# Design review: a minibinder against a DUF1573 domain-containing protein

The target is a DUF1573 domain-containing protein from Flavobacteriia.

Target sequence: MIKFTTMKKLVLLFILTITISACDFRKPDIANVRKTKMEIENPDRHYYPILRGSELSAEYKFYNRGNEPLIIYDVQASCGCIEIDFPSTSIGKDDFGFITLDYDSAKNIGYVEFYITIVANTEKDIFTTIKFDLNVVTSPHYTQDYEEIYLQRRKEKLAGEVDGDLTQQGYYVDEERTIR

Starting binder: SLSVEEVLRLWLERGGDPALFERKYQERMARMERRMPELPDGDDPAFREQMPEVYPELFARQFYLQYLLPQ

A model of the two together, with the target as the first chain:
């Protein structure tokens, strides 16, 4: 018969396994690699609803704002439902590239939120996180709460007045600035 | 920065299943090891060779974002 102490021993063994794997004294991230600065356009996005079973293609434009070549070593999503494409070569100073995320909505319904972590030779932190969310709906005639529809229309109107091309992008971003 | 140990501690404090945590850790480490040959070399292959030291923190960050971040 398995006792409560057996579960605690299992957790302790798991912790010991992790500790043994990291027993070489924690090192800083990538201390000796030359680093640069990356800027990502609209890193946190709210996409308009899509019909379940359709695909969403999210394209993130990024710039090298530093003085060394920018190299993306890996990009991981929080969901296996997202296929990722990113440049395999360096991005020169003042140049740009694209990270493309293709979301398959076949197994989702309702609100979904995804986090993507980028590993690159960037100063301060080699990890950069971007995010997008949306609603996956089952029918083009799906009725939503009036408040959600009202808020979305208001944001679309405001974004169109400010940014000009937001509707072509299929998403909106939160406003963070206080404008006087 | 996040460590695997810190994220495990937070997971357990919130009543998370330790078997789930261990399974996700092993899946992520195995996937990342399979991807190592396909990573870009760039102008500085030393970064790519140091990625095995990066992957535990990448796991911790992704697990936190997926399972522990407030709604």
């Amino acid at each position: 018969m398995i006792k409560f102490t057996t579960m605690k021993k299992l957790v302790l063994l798991f912790i010991l396994t992790i500790t043994i794997s990291a027993c070489d004294f924690r090192k800083p991230d990538i201390a000796n690699v030359r680093k640069t600065k990356m800027e990502i356009e609209n890193p946190d996005r709210h996409y308009y609803p899509i019909l379940r079973g359709s695909e969403l293609s999210a394209e993130y434009k990024f710039y090298n704002r530093g003085n060394e070549p920018l190299i993306i070593y890996d990009v991981q999503a929080s969901c296996g439902c997202i296929e990722i494409d990113f440049p395999s070569t360096s991005i020169g100073k003042d140049d740009f590239g694209f990270i493309t995320l293709d979301y398959d909505s076949a197994k989702n319904i309702g609100y979904v939120e995804f986090y993507i972590t980028i590993v690159a030779n960037t100063e301060k932190d080699i990890f950069t996180t971007i995010k997008f969310d949306l609603n996956v709906v089952t029918s083009p005639h799906y009725t939503q709460d009036y408040e959600e529809i009202y808020l979305q229309r208001r944001k679309e109107k405001l974004a169109g007045e400010v940014d000009g091309d937001l509707t072509q992008q299929g998403y909106y971003v939160d406003e963070e600035r206080t404008i006087r | 920065s996040l460590s695997v140990e810190e994220v495990l501690r937070l997971w357990l404090e919130r009543g998370g299943d330790p078997a789930l945590f261990e399974r996700k850790y092993q899946e992520r480490m195995a996937r990342m090891e399979r991807r190592m040959p396909e990573l870009p070399d760039g102008d500085d292959p030393a970064f790519r060779e140091q990625m095995p030291e990066v992957y535990p923190e990448l796991f911790a960050r992704q697990f936190y974002l997926q399972y522990l971040l407030p709604q």

All structures and binding outcomes here were predicted by computation, and none was measured.

Mutant 1. The binder edits were A46E and L65Y. A46 had no steady contact, and L65 lay against target Y115. With both applied, predicted binding persisted about unchanged, so neither was kept. E46 only grazed target N32, and Y65 met the same partner as the leucine.

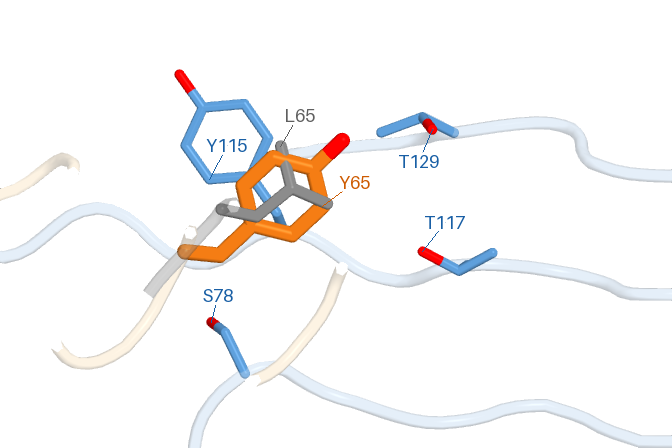
L65Y near target Y115, with the old side chain gray, the new one orange and target residues blue. Throughout, dashed lines are the polar contacts of just the one model drawn; the text counts only contacts that most of the models share.

Mutant 2. Q50W replaced a glutamine touching target I30, and L58K a leucine set among target Q76, T117, V119 and F127. Predicted affinity worsened sharply, and no reliable pose emerged. Burying a charge in that largely nonpolar patch was probably costly, though the bulky tryptophan may have contributed.

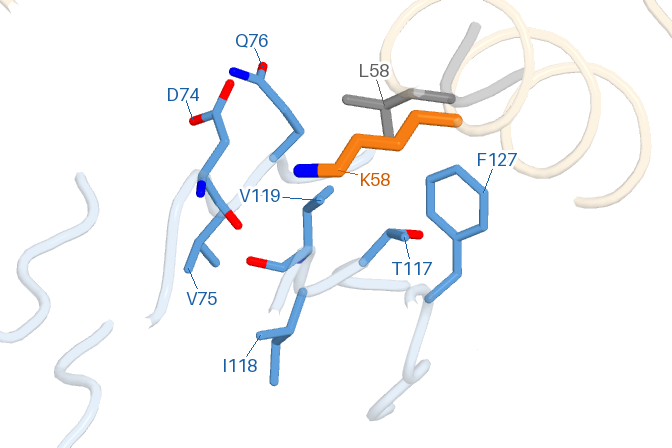
L58K laid onto the earlier pose, near target Q76, T117, V119 and F127.

Mutant 3. The edits were D44P and F47K. D44 brushed target V33, R34 and Y73, while F47 packed against target I30, V33, Y73, V119, A120, N121 and I126. Predicted binding came out weaker than for the running best. P44 reached target I71, but K47 held no steady contact. Losing the ring's broad hydrophobic packing was the likelier cause.

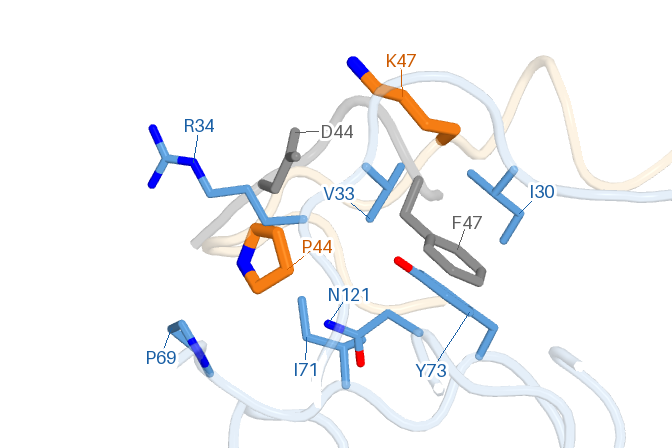
F47K and D44P near target I30, V33, I71 and Y73.

Mutant 4. Y55N changed a tyrosine hydrogen-bonded to target D74. Following this edit, the modelled complex was far less stable, with no dependable pose. Asparagine can donate hydrogen bonds too, but probably lacked the tyrosine's reach and bulk.

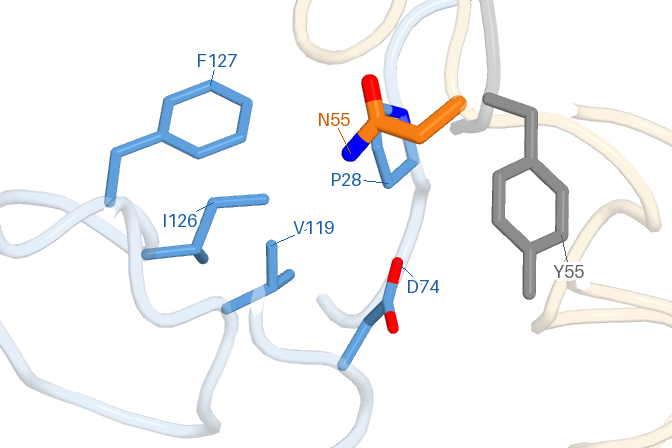
Y55N near target D74, V119 and F127.

Mutant 5. The edits were R31A, R48P and E57K. The arginines grazed target Q76 and Y73, respectively, and E57 rested on target F127. The complex was predicted to form about as readily, and the running best stood. A31 and P48 made no steady contact, while K57 kept target F127 and added R26. Neither arginine appeared essential.

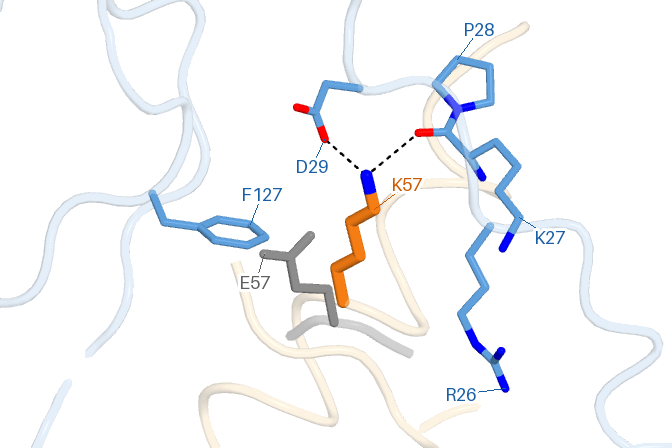
E57K near target R26 and F127.

Mutant 6. R35Y removed a salt bridge to target D74, and Q62F replaced a glutamine that packed on target Q76 and hydrogen-bonded to its backbone. Predicted contact with the target weakened greatly, and the binder could not be placed with confidence. Either ring may have fitted poorly where a flexible side chain had been.

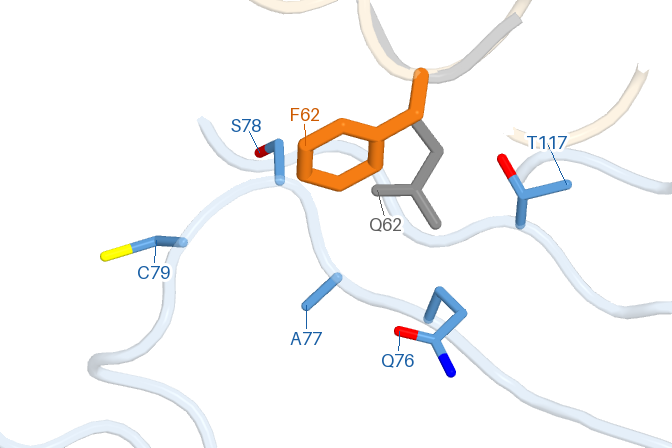
Q62F laid onto the earlier pose, near target Q76, A77 and S78.

Mutant 7. E22K changed a residue touching target F14, and L58F the leucine on target Q76, T117, V119 and F127. Predicted affinity worsened. K22 lost its contact, while F58 kept all four partners and added target D74. The ring may have crowded the site, but the edits were not separated.

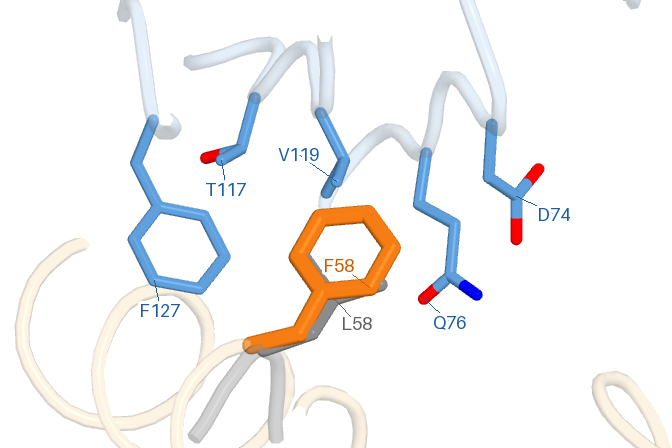
L58F among target D74, Q76, T117, V119 and F127.

Mutant 8. The edits were R31H, Q62M and L65Y. R31 grazed target Q76, Q62 bonded to that residue's backbone, and L65 touched target Y115. Predicted binding came out stronger, and this became the running best. H31 hydrogen-bonded to target D74 and Q76, M62 packed on target Q76, A77 and T117, and Y65 added target T129. Binder R35 now bonded to the backbone of target Y73. Since L65Y had brought no gain in mutant 1, the other edits probably mattered more.

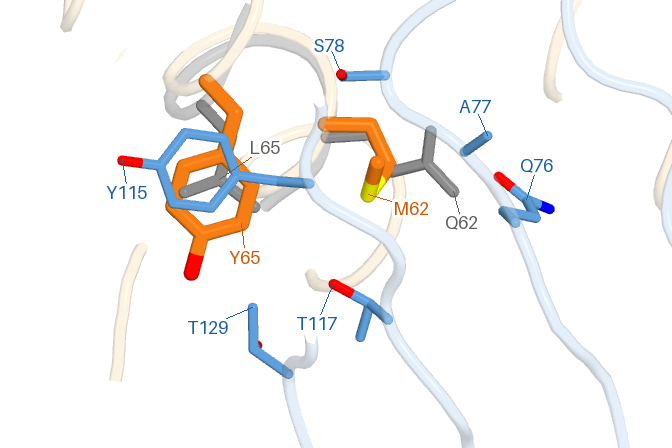
Q62M and L65Y near target Q76, A77, Y115, T117 and T129.

Mutant 9. R35K replaced the arginine that bonded to the backbone of target Y73 and lay against target D74 and F86. Following this edit, the modelled complex was less stable. K35 held no steady contact, and binder H31 lost its bond to target D74. Charge alone seemed insufficient without arginine's longer reach and flat hydrogen-bonding group.

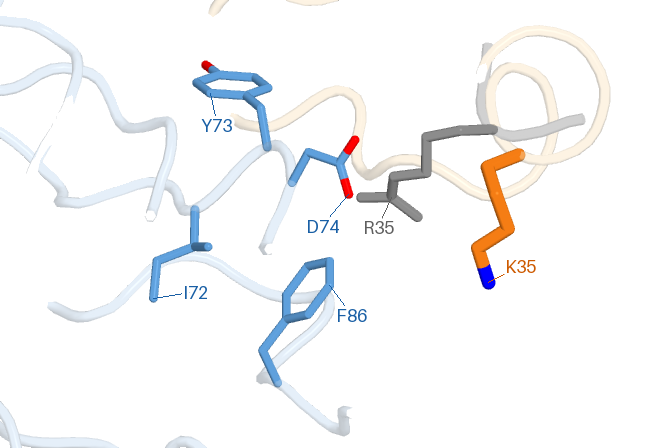
R35K near target Y73, D74 and F86.

Mutant 10. H31R restored the starting residue in place of the histidine bonded to target D74 and Q76. The complex was predicted to form far less readily. R31 merely brushed target Q76, and binder R35 and L39 each lost a packing contact. This single edit suggested that the compact histidine, suited to bridging two polar partners, was central to mutant 8's gain.

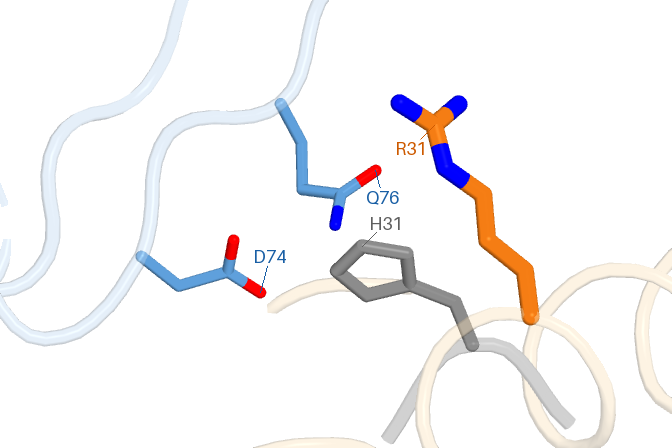
H31R near target D74 and Q76.

Mutant 11. The edits were D44A, Y55F and L58I. D44 touched target V33 and bonded to the backbone of target R34, Y55 bonded to target D74, and L58 occupied its four-residue patch. Predicted contact weakened greatly, and the pose shifted. A44 and F55 had no steady partners, and I58 kept only target V119 and F127. Losing the tyrosine hydroxyl was a plausible cause, consistent with mutant 4, though any of the three could have contributed.

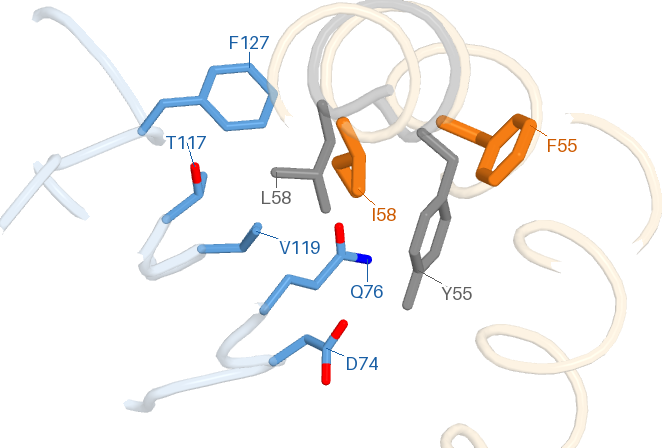
L58I and Y55F near target D74, V119 and F127.

Mutant 12. R28E reversed the charge of a residue hydrogen-bonded to target Q76 and the backbone of target A77. Predicted affinity improved, making this the running best. E28 kept only the Q76 bond, and binder F47 lost target V119 and A120, so the contacts did not explain the gain.

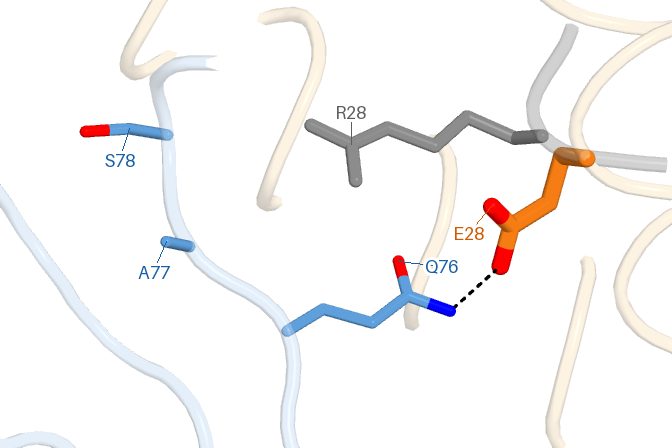
R28E near target Q76, A77 and S78.

Mutant 13. The edits were L12M and D43Q. L12 had no steady contact, and D43 only skimmed target R34. Predicted binding came out far weaker than for the running best. The pose moved, and neither new residue held a contact. Such peripheral edits may have disturbed the binder's own structure, but the cause was unclear.

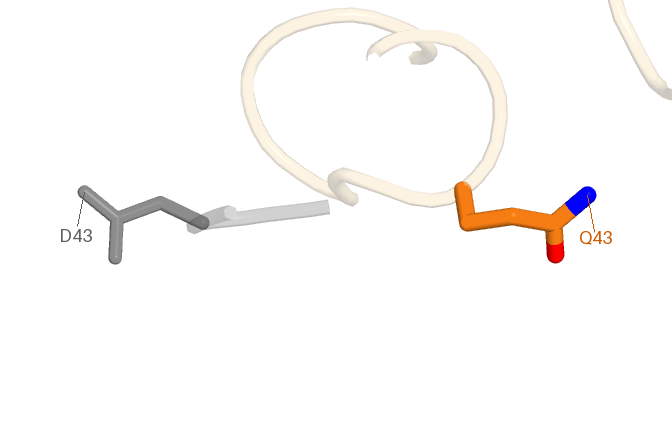
D43Q, with the old binder laid onto the new pose and no target residue close enough to draw.

Mutant 14. The edits were A46S and M62F. A46 grazed target A31 and N32, and M62 packed on target Q76, A77 and S78. The modelled complex was much less stable, and its pose shifted. S46 brushed target V33, while F62 retained only target S78. Together with mutant 6, this suggested that a rigid ring fitted position 62 poorly, although neither mutant isolated it.

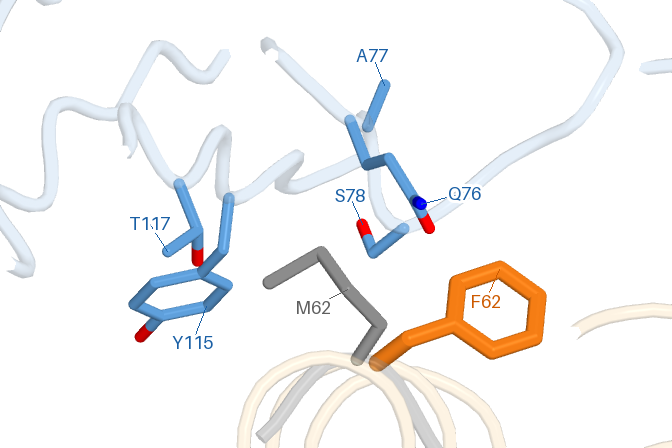
M62F near target Q76, A77 and S78.

Mutant 15. V4M lengthened a first-helix residue that packed on target I18 and F25. The complex was predicted to form less readily. M4 touched target T19 instead, and new polar contacts elsewhere did not compensate. The compact valine may have fitted its hydrophobic partners better.

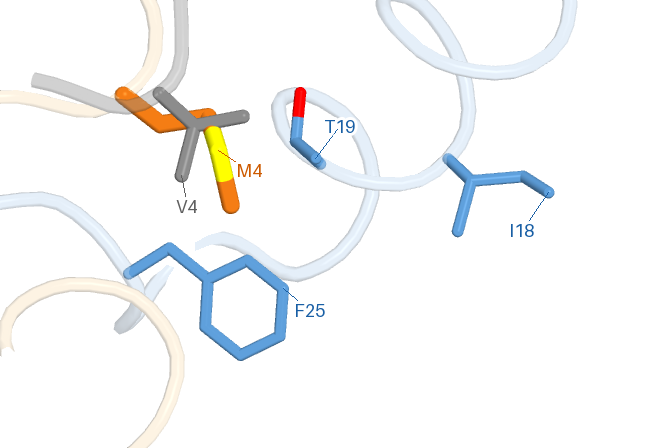
V4M near target I18, T19 and F25.

Mutant 16. The edits were S3T, E5R and E22A. S3 grazed target F25, E5 grazed target T19 and F25, and E22 touched target F14. Predicted contact weakened sharply. The pose shifted, and no new residue held a contact. Both mutants lacking E22 fared worse, but always with other edits, so its role stayed uncertain.

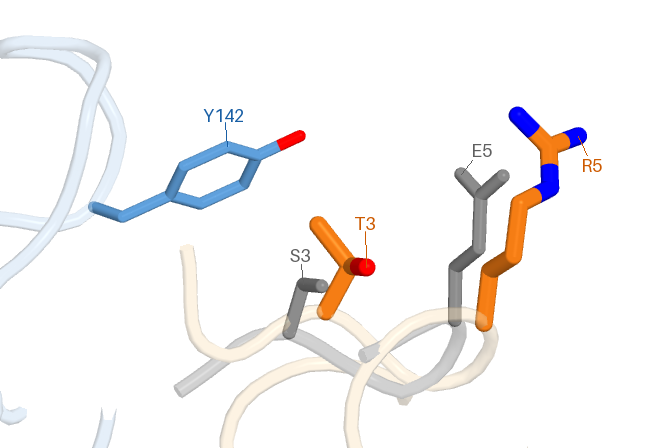
E5R and S3T, with the old binder laid onto the new pose and target Y142 drawn.

Mutant 17. The edits were A46E and P56S. A46 grazed target A31 and N32, and P56 had no steady contact. Predicted affinity improved, and both edits were kept. E46 packed on target N32, to which binder D44 and Q50 now hydrogen-bonded. S56 made no steady contact, but removing a proline may have relaxed the third helix. A46E had given no gain in mutant 1, so it could not be credited alone.

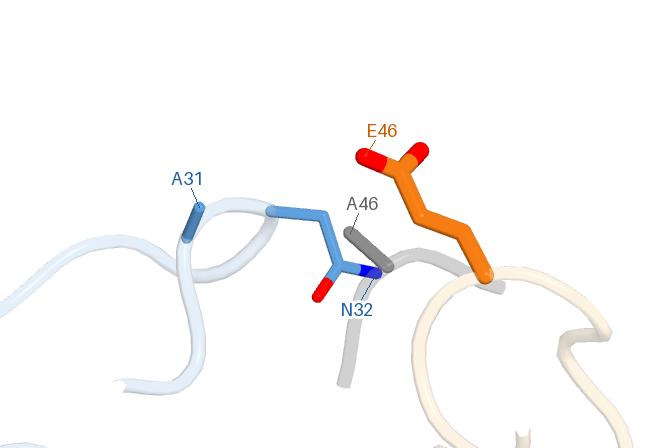
A46E near target A31 and N32.

Mutant 17 was the best design overall, carrying R28E, R31H, A46E, P56S, Q62M and L65Y. Its modelled interface was confident, and its predicted binding was far stronger than the starting binder's.

Final binder: SLSVEEVLRLWLERGGDPALFERKYQEEMAHMERRMPELPDGDDPEFREQMPEVYSELFARMFYYQYLLPQ

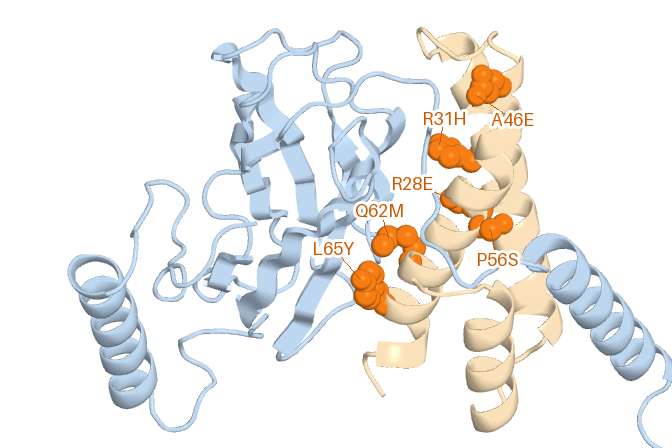
The final complex, with the target pale blue, the binder pale orange and the changed side chains as orange spheres.

The predictions favored a polar cluster around target D74 and Q76: histidine at binder position 31, arginine at 35, tyrosine at 55 and glutamate at 28. Single edits supported each of these choices. Beside it, they favored hydrophobic packing, with F47 on target I30, V33 and Y73, L58 on target Q76, T117 and V119, and flexible M62 on target Q76, A77 and T117. Binder D44, E46 and Q50 gathered around target N32, and either leucine or tyrosine at 65 covered target Y115.

The predictions disfavored lysine at 35, a return to arginine at 31, asparagine at 55 and methionine at 4. Evidence from combined edits also argued against lysine at 47, phenylalanine at 55 or 62, and replacing L58. Positions with little target contact were not reliably safe to change, and extra contacts did not always mean stronger predicted binding.